# Side-chain choices for a minibinder against the ascorbate-specific PTS EIIA component

This site posed a problem of mixed chemistry: a binder had to cover a hydrophobic patch while accommodating the histidines beside it and a rim carrying both positive and negative charges. The target was the EIIA component of a bacterial ascorbate-specific phosphotransferase system (PTS). All structures and binding effects here were computed, not measured.

Target sequence: MKENRLNIKELLPIERIALNVQANDWEDAVRSVGRLMVDTGVVEEEYIEGMIATTKELGPYIVIAPGVAIPHSRPEDGVITTCLAFARLNPPINFGNEANDPVRVLFALGAMDHSEHVEALKEIAEILTDQDQFDKLLKAETVREITEILYRD

Starting binder: RRRRRRRRRRRRRRWRRRRFRLLRLLRQLRIIERILERRIERREEHHHHHHHHSSSSNSPTLKALKRMLGIIRELMAAVAELFREQMSD

The predicted pose of the binder on its target:
Amino acid sequence: MKENRLNIKELLPIERIALNVQANDWEDAVRSVGRLMVDTGVVEEEYIEGMIATTKELGPYIVIAPGVAIPHSRPEDGVITTCLAFARLNPPINFGNEANDPVRVLFALGAMDHSEHVEALKEIAEILTDQDQFDKLLKAETVREITEILYRD
Amino acid sequence: RRRRRRRRRRRRRRWRRRRFRLLRLLRQLRIIERILERRIERREEHHHHHHHHSSSSNSPTLKALKRMLGIIRELMAAVAELFREQMSD
């Protein structure tokens, strides 16, 4: 059953897209993207601490591809509704994955169940495997340019 | 005449680069999947030893590992689908 599968446009509104995020380290980076989620009412404050704890547990494996990490935690750590947030880090930040560091892009995930975010994850994978689109994502100067890449209609 | 050949060469080069990135990402995800599976397996074995017949097998750390394994597998499925679509074009 695939009802309630939400795409990037539905899960990642412009208010949760940040460019030129300056962070001191990976923890600061995760807090920055998590703030976007808290400020838009889709997660509780404690979800940020949940993502920090989960990132500490996973170590390098929160980084899924060159330059890309998916901070997340359990729904019981404070997910109100399934959501994404996007942060582009400038400068890039090491998360401890020698093969894929430094991280340039965070896709933070708050998921209520196993299925709502699957379509959005597929769309992320499409971008990550399209060099021209990924390069555009790294070079975009406005949130509108980011949405032109991420919102695939 | 020469323009059409150049366009075909550029398209084939772009297609090969996309294919390479798909395979590279899939390999990366498989490495992560294997590592997570081993860490989960280890914790489930250690949990049973430490707790003697305990049914409490879902510590917060174990839950975090299992959740990430799910995300990795969803990404792997998506990449595999993209690969099949690439082959169809």

The 89-residue binder initially met the target through helices 1 and 3. Each round made substitutions in the parent sequence, meaning the best design up to that point.

## Round 1: L29V, L65V, L75M

In the L29V/L65V/L75M variant, predicted recognition of the target was far poorer. No reliable pose emerged. Binder L75 in helix 3 had packed against target I64 and L121, while L29 and L65 only grazed target I64 and L58, respectively. A flexible methionine may have fitted less well, or the valines may have weakened the helices. The parent sequence stayed.

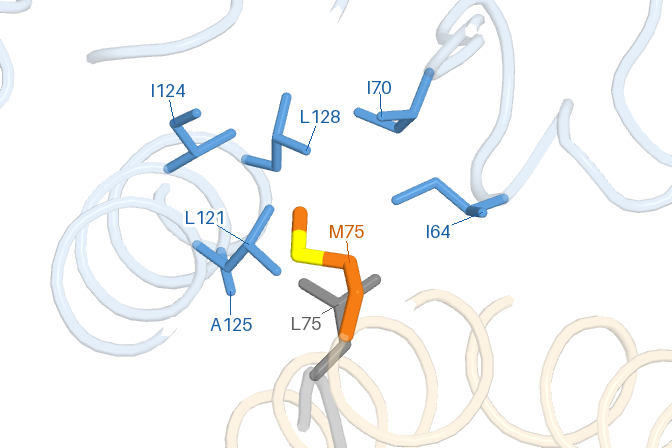
L75M near target I64, L121 and A125, with the old side chain gray, the new one orange and target residues blue. Here and below, any dashes link polar atoms that lie close in one sampled model; the text counts only contacts that most of the models share.

## Round 2: R18S, R21E, R24I

The R18S/R21E/R24I binder was predicted to bind more weakly than the parent sequence. In helix 1, R18 and R21 had hydrogen-bonded to the backbone of target T129 and L128, respectively, whereas R24 had no stable partner. Glutamate cannot donate such a bond and might have been repelled by nearby target D130. Without a dependable pose this remained a guess, and the set was dropped.

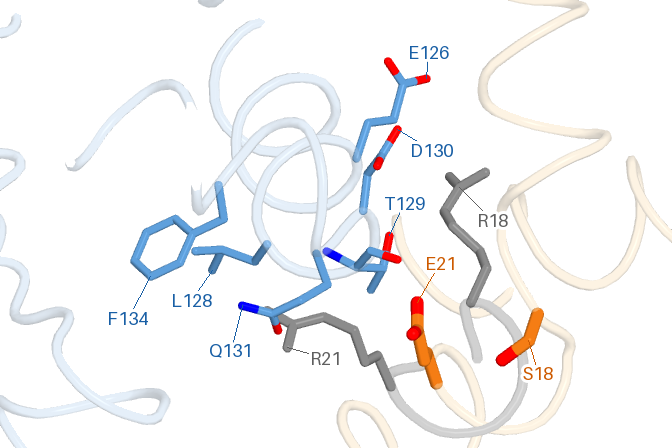
R21E and R18S beside target L128, T129, D130 and Q131.

## Round 3: L25I, L36A, A78W

In silico, the L25I/L36A/A78W variant's affinity declined sharply relative to the parent sequence. Binder L25 had rested on target T129, L36 on target Y61, and A78 on target K122. The variant could not be placed with confidence and was discarded. Alanine may have left the tyrosine uncovered, or tryptophan may have been too large where helix 3 approached the target.

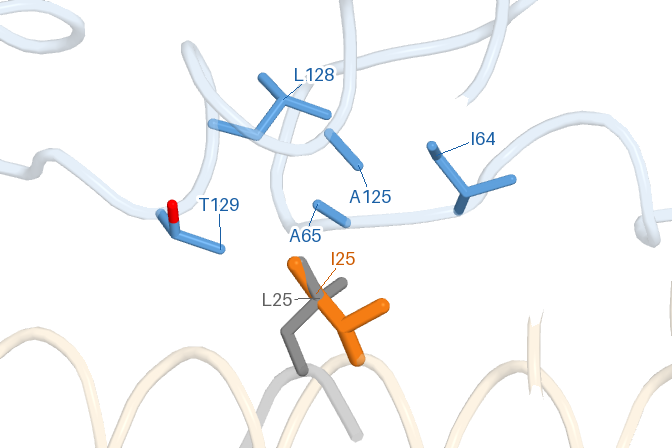
L25I near target A125, L128 and T129.

## Round 4: L29Y, M68Q

With L29Y and M68Q, modelled recognition was poorer, so the parent sequence was kept. Binder M68 in helix 3 had lain against target L58, I62 and H72. Glutamine has a similar length, but burying its amide among hydrocarbons costs hydration. That was a plausible cause, although no trustworthy pose was obtained and the bulkier Y29 could also have interfered.

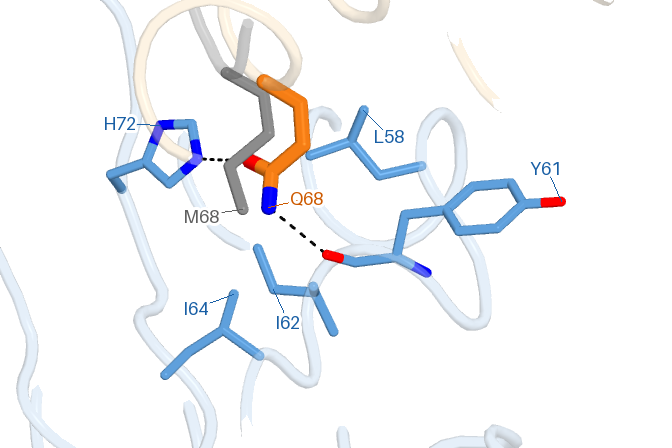
M68Q among target L58, Y61, I62 and H72.

## Round 5: R39E, R67D

The R39E/R67D binder was expected to bind more strongly than the parent sequence. Binder R67 in helix 3 had pressed against target H72 and R74, and the shorter D67 only brushed them. Removing a positive charge next to that arginine probably helped, though the substitutions were not tested separately.

Binder E39 lost the hydrogen bond that R39 had made to the backbone of target E57, but binder R43 gained a salt bridge to E57. Binder R21 also gained a hydrogen bond to target Q131. Both substitutions were carried forward.

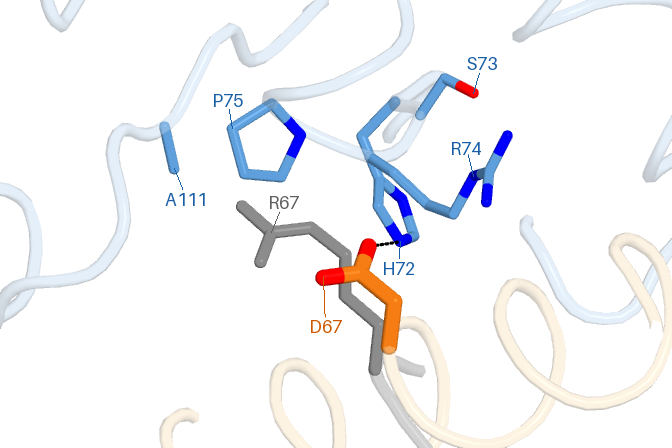
R67D beside target H72, S73 and R74.

## Round 6: R21L, E74F

The computed affinity of R21L/E74F was on par with the parent sequence. Binder L21 still packed on target T129 and Q131 but lost the hydrogen bond to Q131. In helix 3, F74 traded a hydrogen bond to target H117 for packing on target H114, S115 and V118. Added packing may have offset the lost polar contacts. Neither substitution was kept.

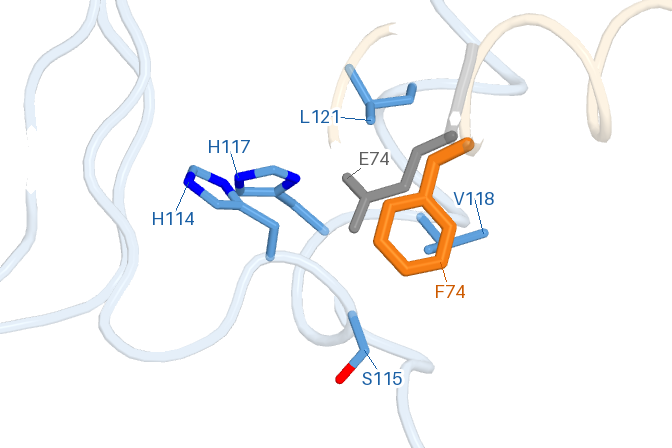
E74F near target H114, S115, H117 and V118.

## Round 7: L22E, M68F

In the L22E/M68F variant, predicted recognition was intact. Binder E22 leaned on target T129 as leucine had. F68 retained target I62 and H72 and also reached L58, Y61 and I64, consistent with a preference for nonpolar side chains there. Meanwhile, binder E74 lost its hold on target H117, perhaps cancelling any benefit. The parent sequence stood.

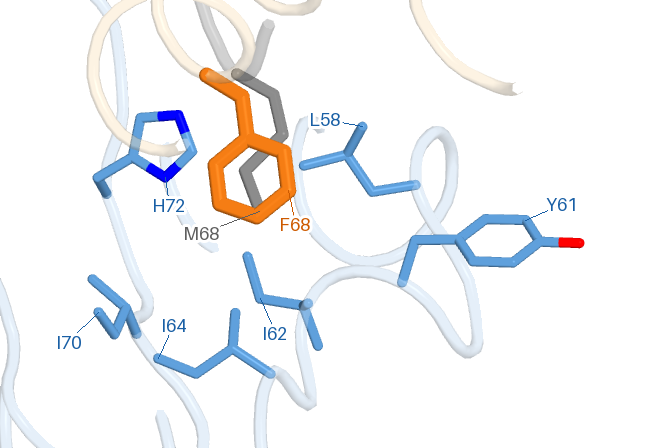
M68F among target L58, Y61, I62, I64 and H72.

## Round 8: L36I, P60K, V79Q

The L36I/P60K/V79Q binder was predicted to bind far more weakly than the parent sequence and was set aside. Binder L36, P60 and V79 had made only glancing contact with target Y61, R74 and A125, respectively, and no credible pose remained. Such light contacts did not explain the loss. Replacing a proline near the start of helix 3, or making position 79 polar, may have disturbed the binder's own fold.

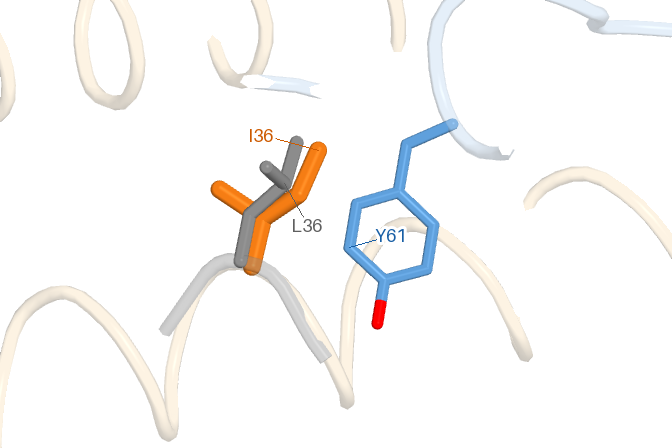
L36I next to target Y61.

## Round 9: R18N, I71F, F83H

In silico, the R18N/I71F/F83H variant's affinity improved over the parent sequence. Binder I71 in helix 3 had touched target H72 and L109, and F71 extended this to I70 and L121. The larger ring plausibly filled the hydrophobic patch better, although its contribution was not isolated.

Binder N18 gave up arginine's hydrogen bonds to target T129 and settled against D130. Position 83 had no lasting target contact before or after. Elsewhere, binder E74 gained a hydrogen bond to target H114. All three substitutions entered the parent sequence.

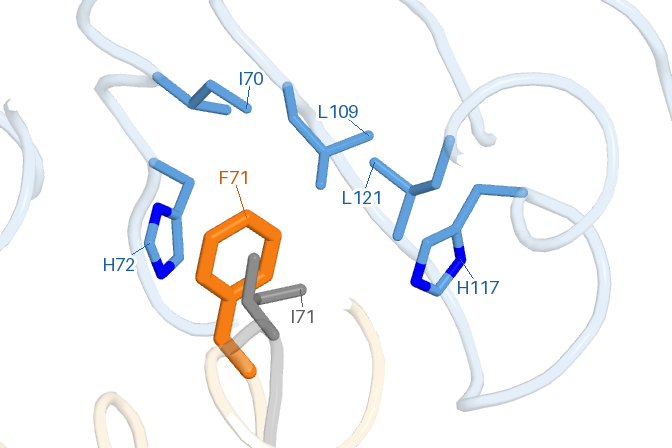
I71F among target I70, H72, L109 and L121.

## Round 10: N18Y, R21Q, L82A

With N18Y, R21Q and L82A, modelled recognition was much poorer. Binder N18 had sat against target D130, R21 against target T129 and Q131, and L82 against target A125 and E126. Tyrosine might have crowded the loop at D130 while the other substitutions shortened side chains in contact. No convincing pose was available to check this, and the parent sequence remained.

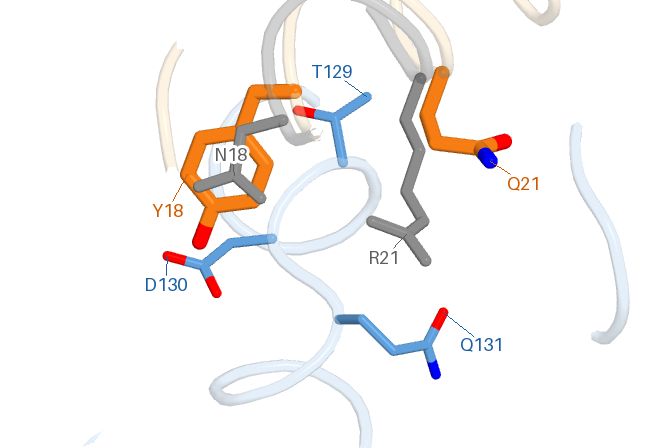
N18Y and R21Q near target T129, D130 and Q131, with the variant superposed on the parent's pose.

## Round 11: L22M, K63S, L82A

The L22M/K63S/L82A binder was expected to bind about as strongly as the parent sequence. Binder M22 preserved the contact with target T129. In helix 3, S63 replaced a like-charge encounter with target R74 by a hydrogen bond, while A82 kept target E126 but lost A125. These effects may have balanced, so L82A was tolerable in this combination. The set was not adopted.

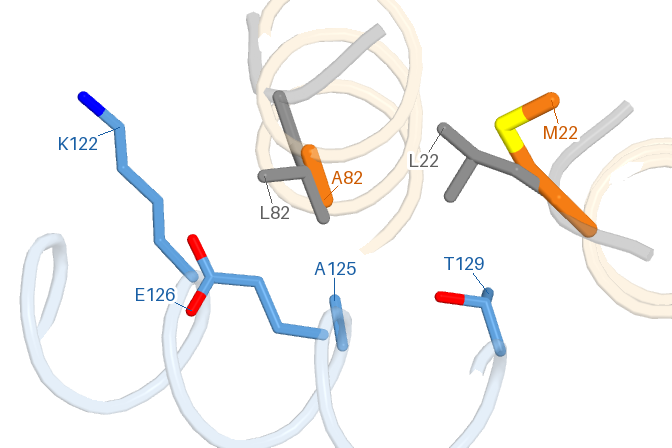
L82A and L22M with target K122, A125, E126 and T129.

## Round 12: L36Y, E74Q, L82N

The computed affinity of L36Y/E74Q/L82N fell far below that of the parent sequence, which was retained. Binder Q74 kept the hydrogen bond to target H117 but lost H114. N82 hydrogen-bonded to the backbone of target K122 and no longer packed on A125.

Binder Y36 still met target Y61, but binder I32 lost that contact and M68 lost target I62. Looser hydrophobic packing may therefore have contributed. The missing charge at binder position 74 was an incomplete explanation, since phenylalanine had been tolerated there.

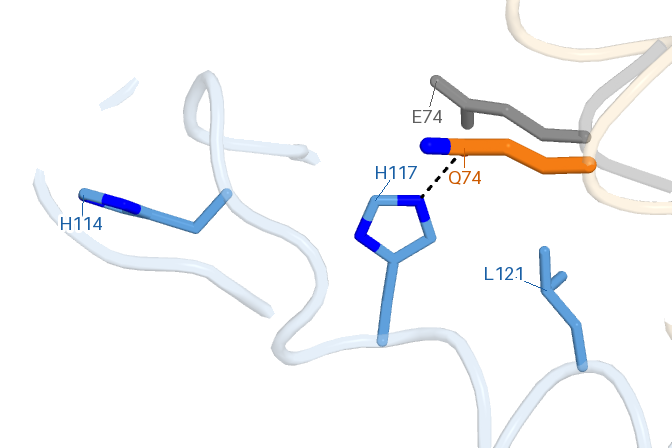
E74Q near target H114, H117 and L121.

## Round 13: N18Y, L22E, L82A

In the N18Y/L22E/L82A variant, predicted recognition was far poorer, and it was not kept. No reliable pose showed what became of the contacts from binder N18 to target D130, L22 to target T129, or L82 to target A125 and E126. L22E and L82A had each appeared in a neutral variant, whereas N18Y had now accompanied two large losses. Tyrosine was thus the leading suspect, though a combined effect remained possible.

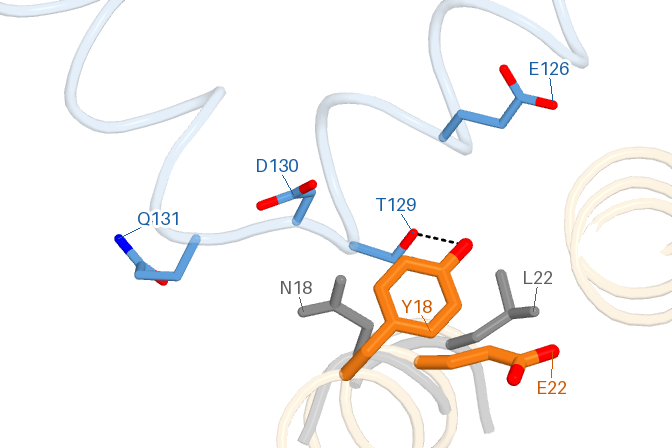
N18Y and L22E near target E126, T129, D130 and Q131.

## Round 14: T61V, D67N, E74D

The T61V/D67N/E74D binder was predicted to bind more strongly than the parent sequence. Binder D74 kept the hydrogen bonds to target H114 and H117 and now packed against both. The shorter side chain may have seated its carboxylate more snugly.

Binder V61 lost threonine's hydrogen bond to target E57. N67 stayed against target R74 but lost the salt bridge that D67 made in the parent. The gain thus came despite fewer polar links and could not be assigned to one substitution. All three were carried forward.

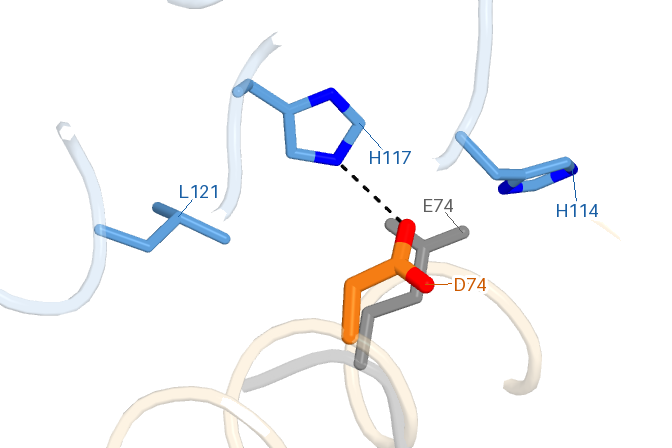
E74D beside target H114, H117 and L121.

## Round 15: S54N, S56R

In silico, the S54N/S56R variant's affinity matched the parent sequence. Both positions lay in binder helix 2 and had no persistent target contact before or after, which probably explained the indifference. The serines were kept.

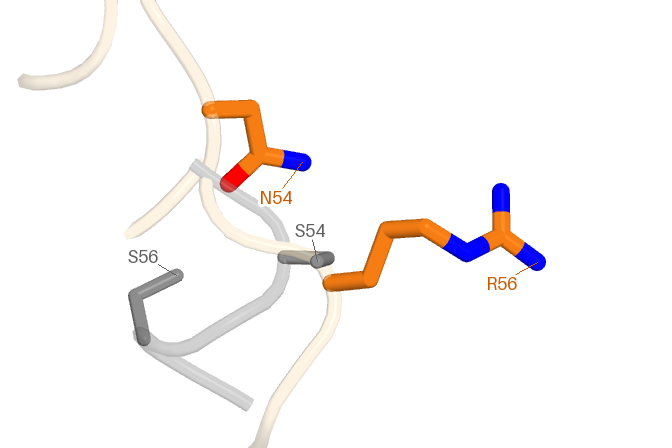
S54N and S56R, with the old binder superposed on the new pose and no target residue near enough to draw.

## Round 16: L23R, N67D

With L23R and N67D, modelled recognition was poorer, leaving the parent sequence unchanged. Position 23 in helix 1 stayed clear of the target. Binder D67 remained against target R74 and added a hydrogen bond to H72, but binder M68 lost packing on target Y61, D74 on H117, and E85 on K122. Helix 3 may have shifted unfavorably, though L23R could have contributed indirectly.

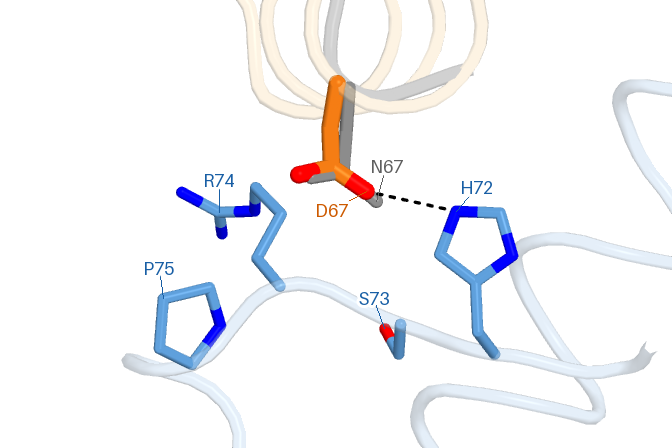
N67D beside target H72, S73 and R74.

## Round 17: A64L, N67D, L82A

The A64L/N67D/L82A binder was expected to bind more weakly than the parent sequence and was not adopted. Binder A64 had skimmed target L58, whereas L64 packed on target T54 and E57. A82 lost target K122 and A125, keeping E126.

Binder D67 regained the salt bridge to target R74 but also sat near the like charge of target E76, and binder D74 again lost packing on target H117. Together with round 16, this suggested that asparagine suited position 67 better than aspartate in this background.

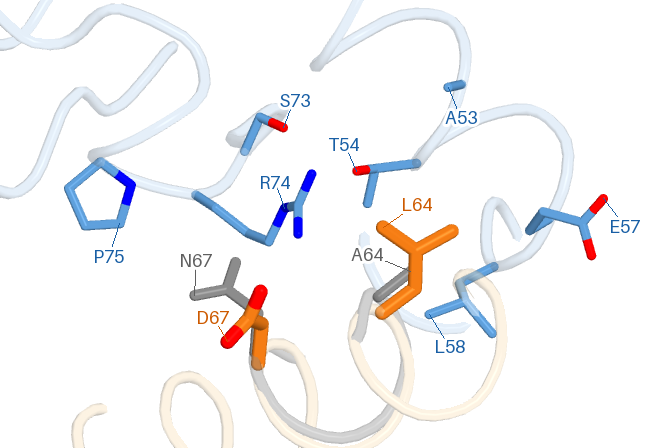
N67D and A64L near target T54, E57, L58 and R74.

## What this target wants from a binder

The best design came from round 14 and carried R18N, R39E, T61V, R67N, I71F, E74D and F83H. Its predicted binding was far better than the starting binder's, and its interface was modelled with confidence.

Final binder: RRRRRRRRRRRRRRWRRNRFRLLRLLRQLRIIERILEREIERREEHHHHHHHHSSSSNSPVLKALKNMLGFIRDLMAAVAELHREQMSD

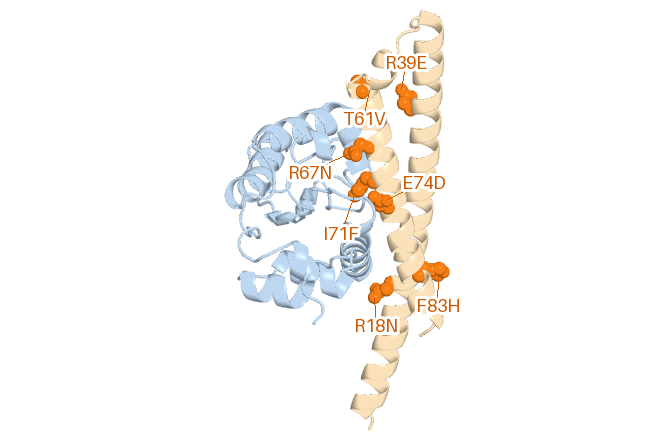
The whole final complex, with the target pale blue, the binder pale orange and side chains differing from the start as orange spheres.

The predictions favored a nonpolar center on binder helix 3: methionine or phenylalanine at 68 against target L58, Y61 and I62, phenylalanine at 71 against target I70, H72, L109 and L121, and leucine at 75 against target I64 and L121. From helix 1, I32 and L36 covered target Y61, and every variant that replaced L36 fared far worse.

Around that center, the predictions favored compact polar binder residues: D74 at target H114 and H117, N67 at target R74, and N18 at target D130. Binder E81 and E85 paired with target K122, and R14 with target D132, while A78 and L82 lay along the target helix bearing K122.

The models argued against tyrosine at binder position 18, glutamine at 68, arginine at 67 and, more tentatively, tryptophan at 78. Because substitutions always came in groups, these preferences were inferences about designs whose real binding was unknown.